# Reshaping a minibinder against an actinomycete peptidase inhibitor

The starting design is a 69-residue minibinder that rests mainly its second helix and second strand against a peptidase inhibitor from Actinomycetes. All structures and binding effects described here are predictions, not measurements.

Target sequence: MLKRLIASTAVIATTALGTGLAVATPAAADPCPAGALCAYLYTDYRGDPGTVYGNNSNLLQYNKFNNAVSVSNSGTQCNVRIYSGLSRTGSSVNIPRGYGIGNLSGTAFYKNIASNHWC

Starting binder: MTFEFEVDEDLSDEELYEAFLEMAKDHGLPEDAAEFVLEVIEIIKPDADVKFNIEKDGKIYNFVAKVKQ

A model of the two together, with the target as the first chain:
Amino acid sequence: MLKRLIASTAVIATTALGTGLAVATPAAADPCPAGALCAYLYTDYRGDPGTVYGNNSNLLQYNKFNNAVSVSNSGTQCNVRIYSGLSRTGSSVNIPRGYGIGNLSGTAFYKNIASNHWC
Amino acid sequence: MTFEFEVDEDLSDEELYEAFLEMAKDHGLPEDAAEFVLEVIEIIKPDADVKFNIEKDGKIYNFVAKVKQ
């Protein structure tokens, strides 16, 4: 069953695709282990992720964070904030548990997840 | 399930939040989904698209947001 956009200009449109969408997507990303912040070289959480735990002041030392195209939070306790600069500087975004950004292109985090802080 | 929407930059953050909260309630999503959408929108460059997802109870909810100038 599909719901259609109520207005064609600058208004929120919700389109619900049929049942089973979550079953049909590979975004149940098996590689991101519980407790980790994961960064991927491809969109939509594709490929083997880079994984980190805890707070990190320099993620750019890791190829997959320095070249990240998507990111997910498999943390078990709280949200994680990612930063575009080292040591919690620059732009930031809070990613709740089980949330992710499937395409970092067009953001300050494209190939630039520089640090993170949990909770 | 996939949600597509356009964001009018002329809307206030409060108006956007209330719209996303209503959509989230309609689909059984947690309230932090609306906060997350707002944070994501704030980091998108003009005329860019962003894809993001929320996982709840083993289901994945995909969003595609487009920001108009």

On the binder's helix, F36 lies among target residues including I95, P96, Y99 and I101, and I43 meets target V93, T107 and F109. Binder E39 forms a salt bridge with target R81, and binder D32 hydrogen-bonds to target Y99. On the strand, binder N53 hydrogen-bonds to target Y45.

Each variant is compared with the template, the best design so far. All changes are in the binder.

## A to Y at position 48, D to T at 49, N to H at 53

What follows from changing two loop residues and one in the second strand?

Result: The modelled interaction gets stronger, and this variant becomes the template. Where A48 grazes target G106, tyrosine covers both S105 and G106. Binder T49 adds a backbone hydrogen bond to target N103. Histidine keeps the bond to target Y45, packs against Y99 and bonds to the backbone of G98 and G100. The strand appears better anchored, but the pose shifts and no single change can be credited.

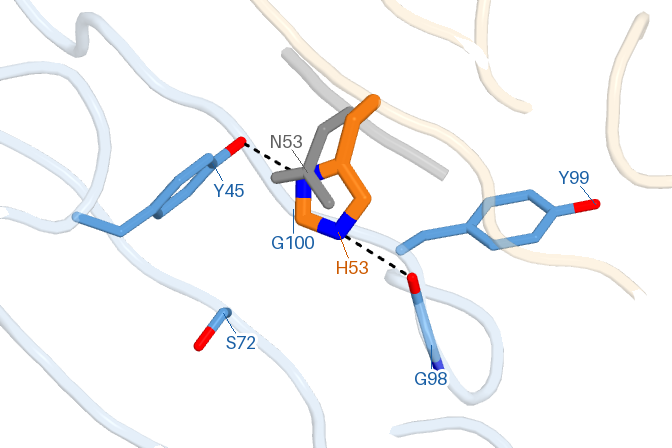
N to H at position 53 (old side chain gray, new orange), with target Y45, G98, Y99 and G100 in blue. Only one of the repeated predictions is pictured each time, with dashes for its possible hydrogen bonds; the text counts only contacts that most of the models share.

## Y to K at position 48

How does lysine compare with tyrosine in this loop?

Result: It is a poorer predicted binder, so Y48 stays. Lysine still touches target G106 but loses S105. A flat ring probably covers these small residues better than a flexible, charged chain.

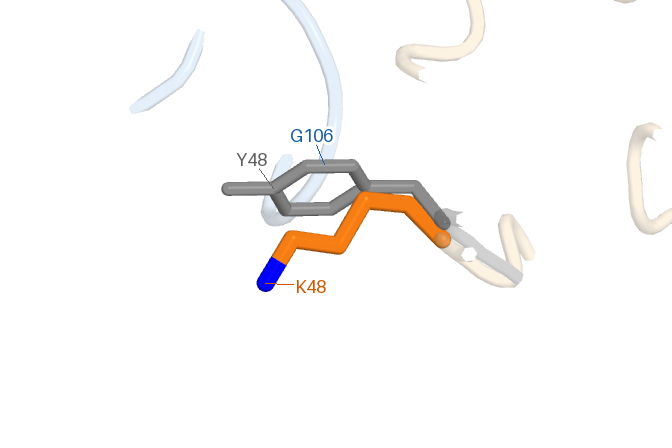
Y to K at position 48, superposed beside target G106.

## L to M at position 11, K to R at 51, E to P at 55

What happens with methionine in a loop and arginine and proline in the second strand?

Result: The variant underperforms badly in silico and is dropped. M11 reaches target L5. Arginine keeps the salt bridge to target D44 but loses the backbone bond to N103. Proline, which has no amide hydrogen, loses the backbone bond to target G98. Disrupted strand pairing may be responsible, though the pose also moves.

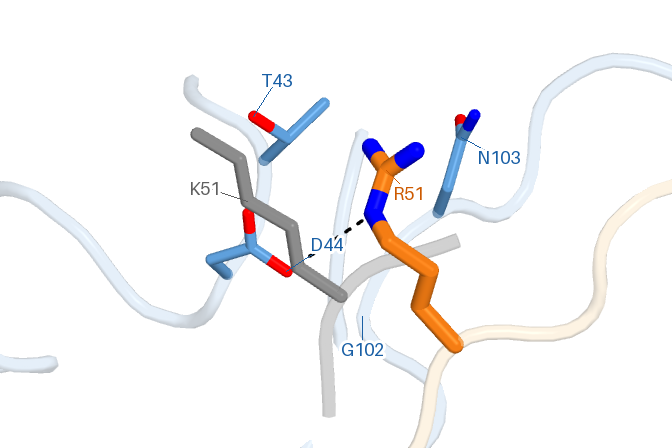
K to R at position 51, near target D44, G102 and N103.

## V to I at position 50

What does an extra methyl group do on the second strand?

Result: It is predicted to be beneficial and joins the template. Valine only brushes target I101 and N103, whereas isoleucine settles against I101. This hydrophobic contact plausibly outweighs the contacts binder D32 loses with target P96 and Y99 as the pose adjusts.

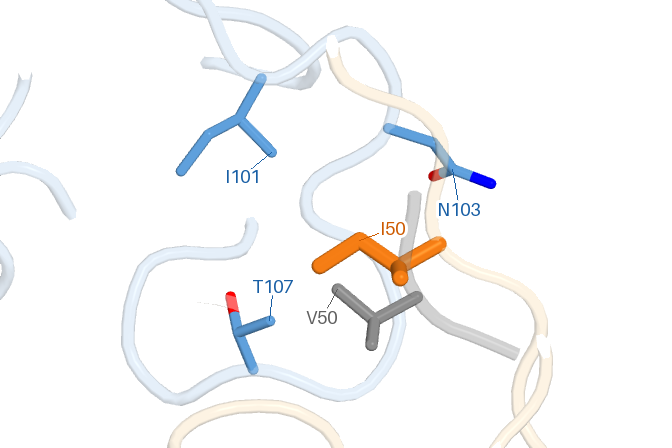
V to I at position 50, near target I101, N103 and T107.

## T to N at position 2, E to S at 55, V to I at 64

How does one change in each strand play out?

Result: The modelled interaction gets much weaker, and the template stands. N2 skims target A10 and I12, and position 64 still makes no steady contact. In a shifted pose, serine gains a backbone bond to target G98 but gives up glutamate's packing against G98 and Y99, a possible cause that is not isolated here.

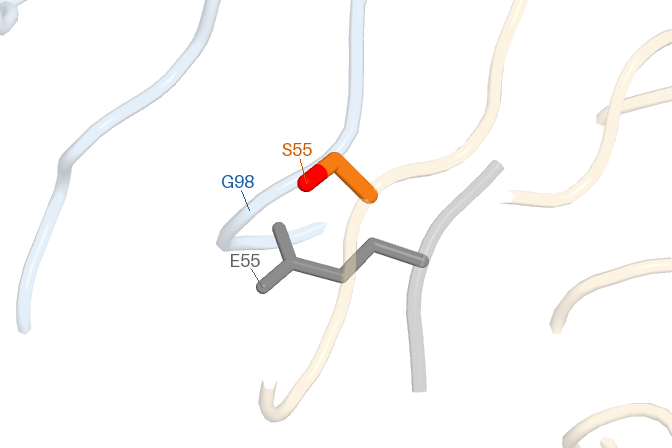
E to S at position 55, superposed beside target G98.

## D to S at position 10, I to L at 44, Y to K at 48

What do these loop changes do together?

Result: They are expected to hurt considerably and are discarded. Position 10 stays out of contact. I44 rests on target G106 and T107, and Y48 on target S105 and G106, but their replacements hardly reach G106 as the binder repositions. The loop seems to lose its hold.

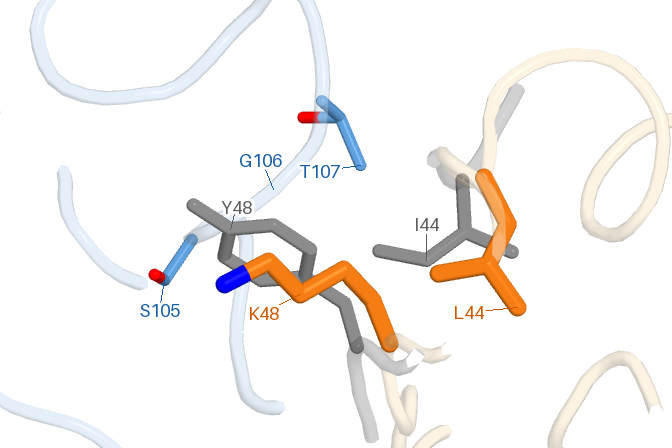
I to L at position 44 and Y to K at 48, near target S105, G106 and T107.

## K to W at position 51

How does an aromatic ring fare in place of this strand's lysine?

Result: The change is predicted to be strongly deleterious, so K51 remains. Backbone bonds to target G102 and N103 survive, but neutral tryptophan cannot form the salt bridge with D44. That loss probably contributes, as may binder I44 leaving target G106 and T107.

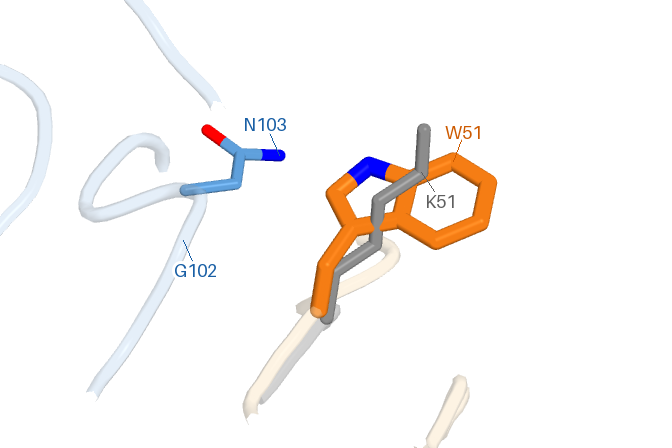
K to W at position 51, superposed beside target G102 and N103.

## F to M at position 5

What is the effect of methionine in the first strand?

Result: The variant outperforms the template in silico and replaces it. Neither residue steadily touches the target, and binder I44 loses its contact with target T107, so the contacts do not explain the gain.

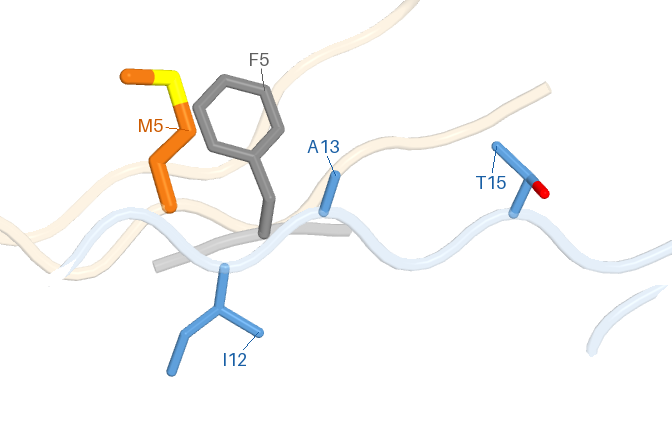
F to M at position 5, with target I12, A13 and T15.

## E to M at position 9, K to R at 51, F to L at 52

What comes of pairing a loop change with two on the second strand?

Result: Predicted binding weakens, and none is kept. M9 loses glutamate's faint contacts with target R4 and L5. Leucine, like phenylalanine, meets target I101. Arginine again keeps the bridge to target D44 while losing the backbone bond to N103, hinting that charge alone may not suffice, although arginine is never tested by itself.

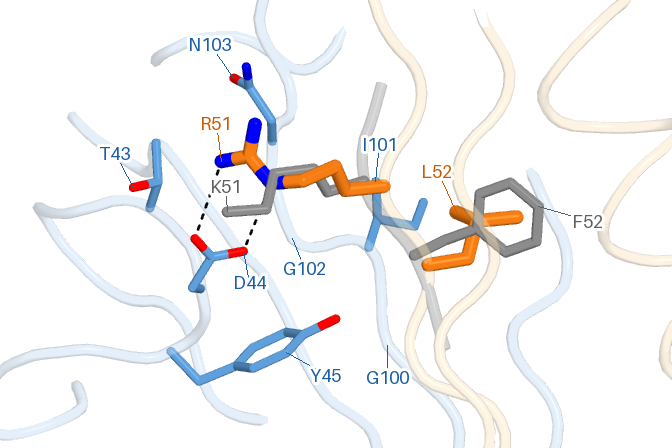
K to R at position 51 and F to L at 52, superposed near target D44, I101, G102 and N103.

## F to A at position 36

What happens when this helix residue is trimmed to a methyl group?

Result: The variant is a far poorer predicted binder and is set aside. Phenylalanine contacts target I95, P96, Y99 and I101; with alanine, the binder cannot be placed reliably. The ring likely anchors the helix on this hydrophobic patch.

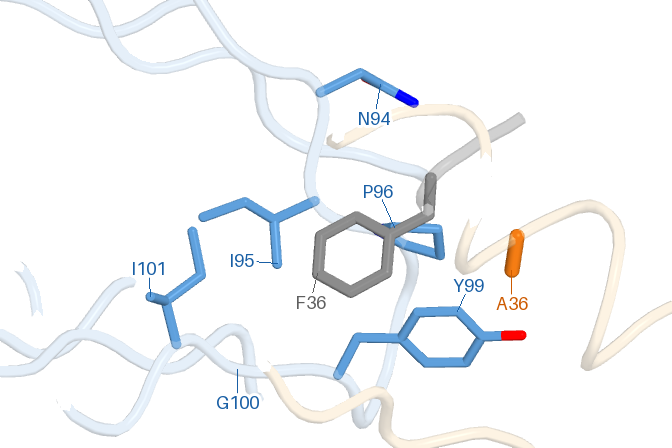
F to A at position 36, overlaid on the template's pose near target I95, P96, Y99 and I101.

## E to L at position 39

How does a hydrophobic residue compare with the helix's glutamate?

Result: It is expected to hurt greatly, so E39 stays. Glutamate pairs with target R81, touches V93 and hydrogen-bonds to the N94 backbone. Leucine can make neither polar interaction, which may be why no dependable pose emerges.

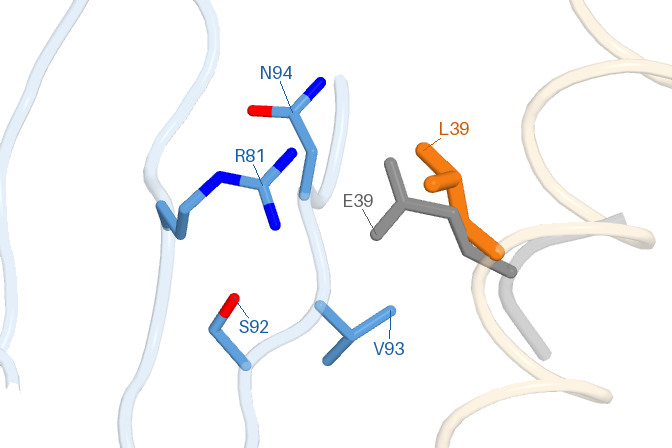
E to L at position 39, overlaid on the template's pose near target R81, V93 and N94.

## I to V at position 43

What does removing one methyl group from this helix residue do?

Result: The modelled interaction weakens sharply, and I43 is retained. Isoleucine spans target V93, T107 and F109, while valine reaches only F109 and the pose moves. Valine appears too short to fill the site.

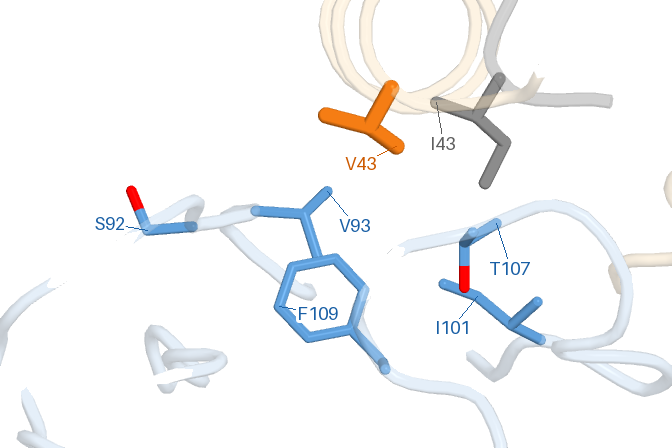
I to V at position 43, near target V93, T107 and F109.

## K to H at position 56

How does histidine fare farther along the second strand?

Result: It underperforms in silico and is not adopted. Neither side chain makes a lasting target contact. Other contacts come and go, without offering a clear explanation.

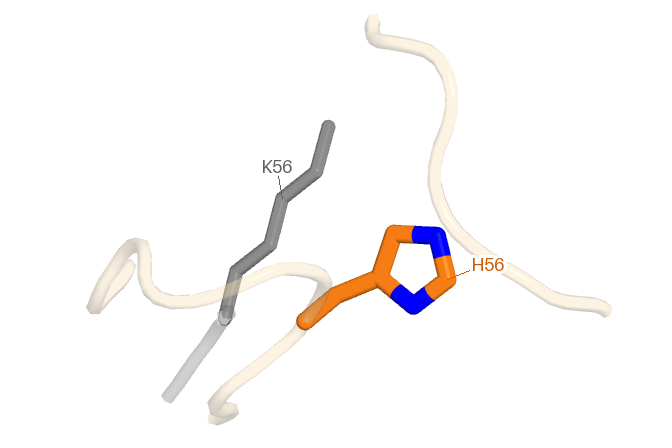
K to H at position 56, with no target residue close enough to draw.

## L to Y at position 11

What does a larger, aromatic residue do in this loop?

Result: Tyrosine is predicted to be highly deleterious, so leucine stays. In the current template, leucine rests against target L5; tyrosine merely grazes R4. The binder shifts, with F52 losing target I101 and E55 losing target Y99, so the cost may spread beyond the loop.

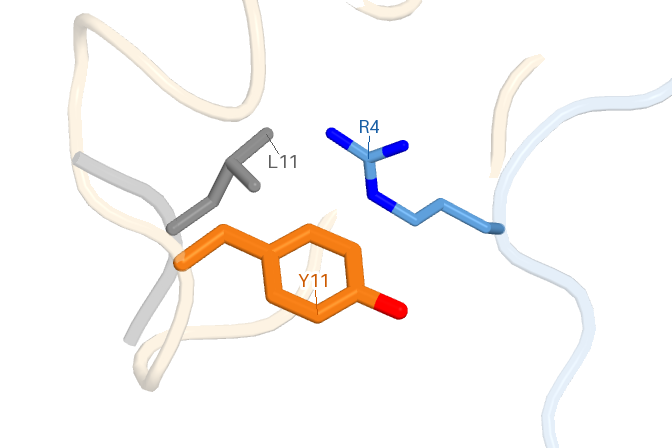
L to Y at position 11, superposed beside target R4.

## F to L at position 36

How does a branched hydrophobic side chain compare with the ring?

Result: The variant underperforms by a wide margin in silico and is dropped. Its placement is too uncertain to assign contacts. Hydrophobicity alone seems insufficient for the patch around target P96 and Y99.

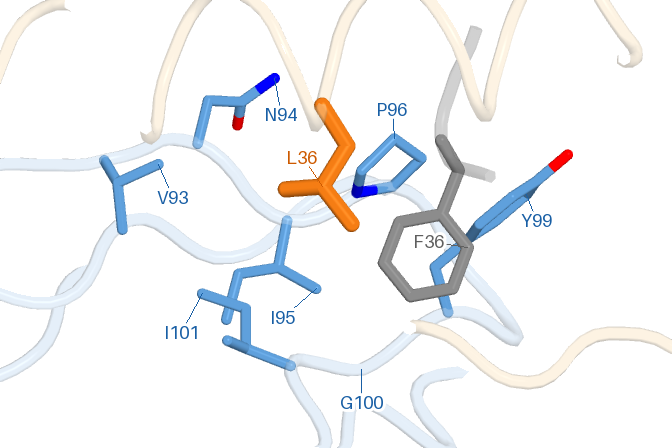
F to L at position 36, near target I95, P96, Y99 and I101.

## E to D at position 55

What happens when this strand residue is shortened but keeps its charge?

Result: Predicted binding falls steeply, and E55 remains. Glutamate lies against target G98 and Y99, whereas aspartate yields no trustworthy pose. Like serine and proline earlier, it has less reach, suggesting that length matters here.

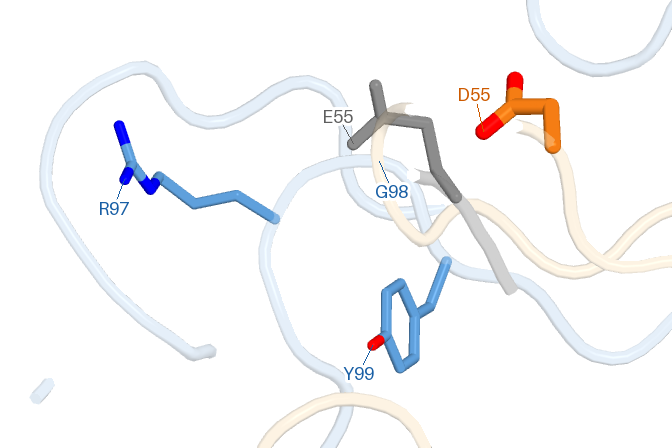
E to D at position 55, overlaid on the template's pose near target R97, G98 and Y99.

## F to M at position 36

What does a long, flexible hydrophobic side chain do here?

Result: Methionine is expected to hurt severely, leaving the template unchanged. As with alanine and leucine, no reliable pose is found. Target I95, P96, Y99 and I101 probably need the ring's broad, rigid face.

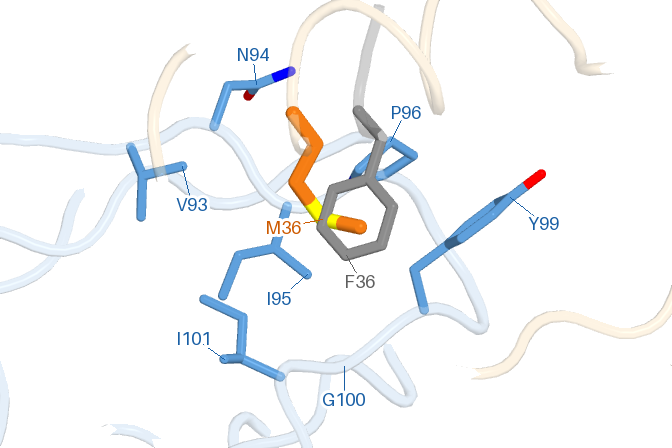
F to M at position 36, near target I95, P96, Y99 and I101.

## What this target wants from a binder

The best design, a far better predicted binder than the start and confidently posed, carries F to M at position 5, A to Y at 48, D to T at 49, V to I at 50 and N to H at 53.

Final binder: MTFEMEVDEDLSDEELYEAFLEMAKDHGLPEDAAEFVLEVIEIIKPDYTIKFHIEKDGKIYNFVAKVKQ

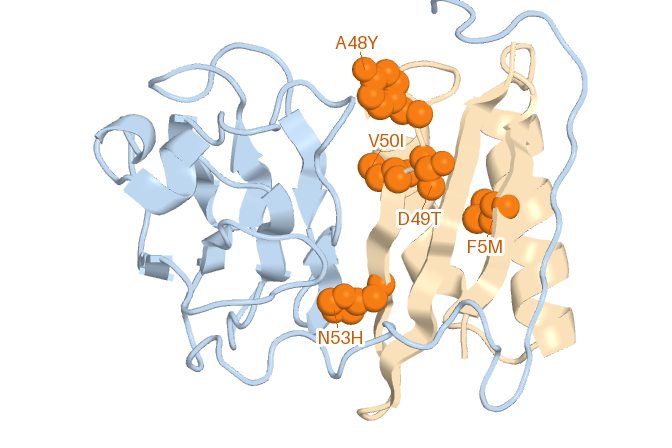
The final complex, with the target pale blue, the binder pale orange and changed side chains as orange spheres.

On the binder's helix, the predictions favor phenylalanine at 36 for the hydrophobic patch, glutamate at 39 for target R81, and isoleucine at 43 to span target V93, T107 and F109. On the strand, they favor isoleucine at 50 against target I101, lysine at 51 opposite target D44, and glutamate at 55 along target G98 and Y99. Histidine at 53 fits well, though its contribution is not isolated. Tyrosine at 48 and leucine at 11 suit the loops, and methionine at 5 is favored for unclear reasons.

The predictions argue against removing the ring at 36, breaking either salt bridge, disturbing the backbone pairing, or shortening the side chains at 43 and 55, even by one carbon.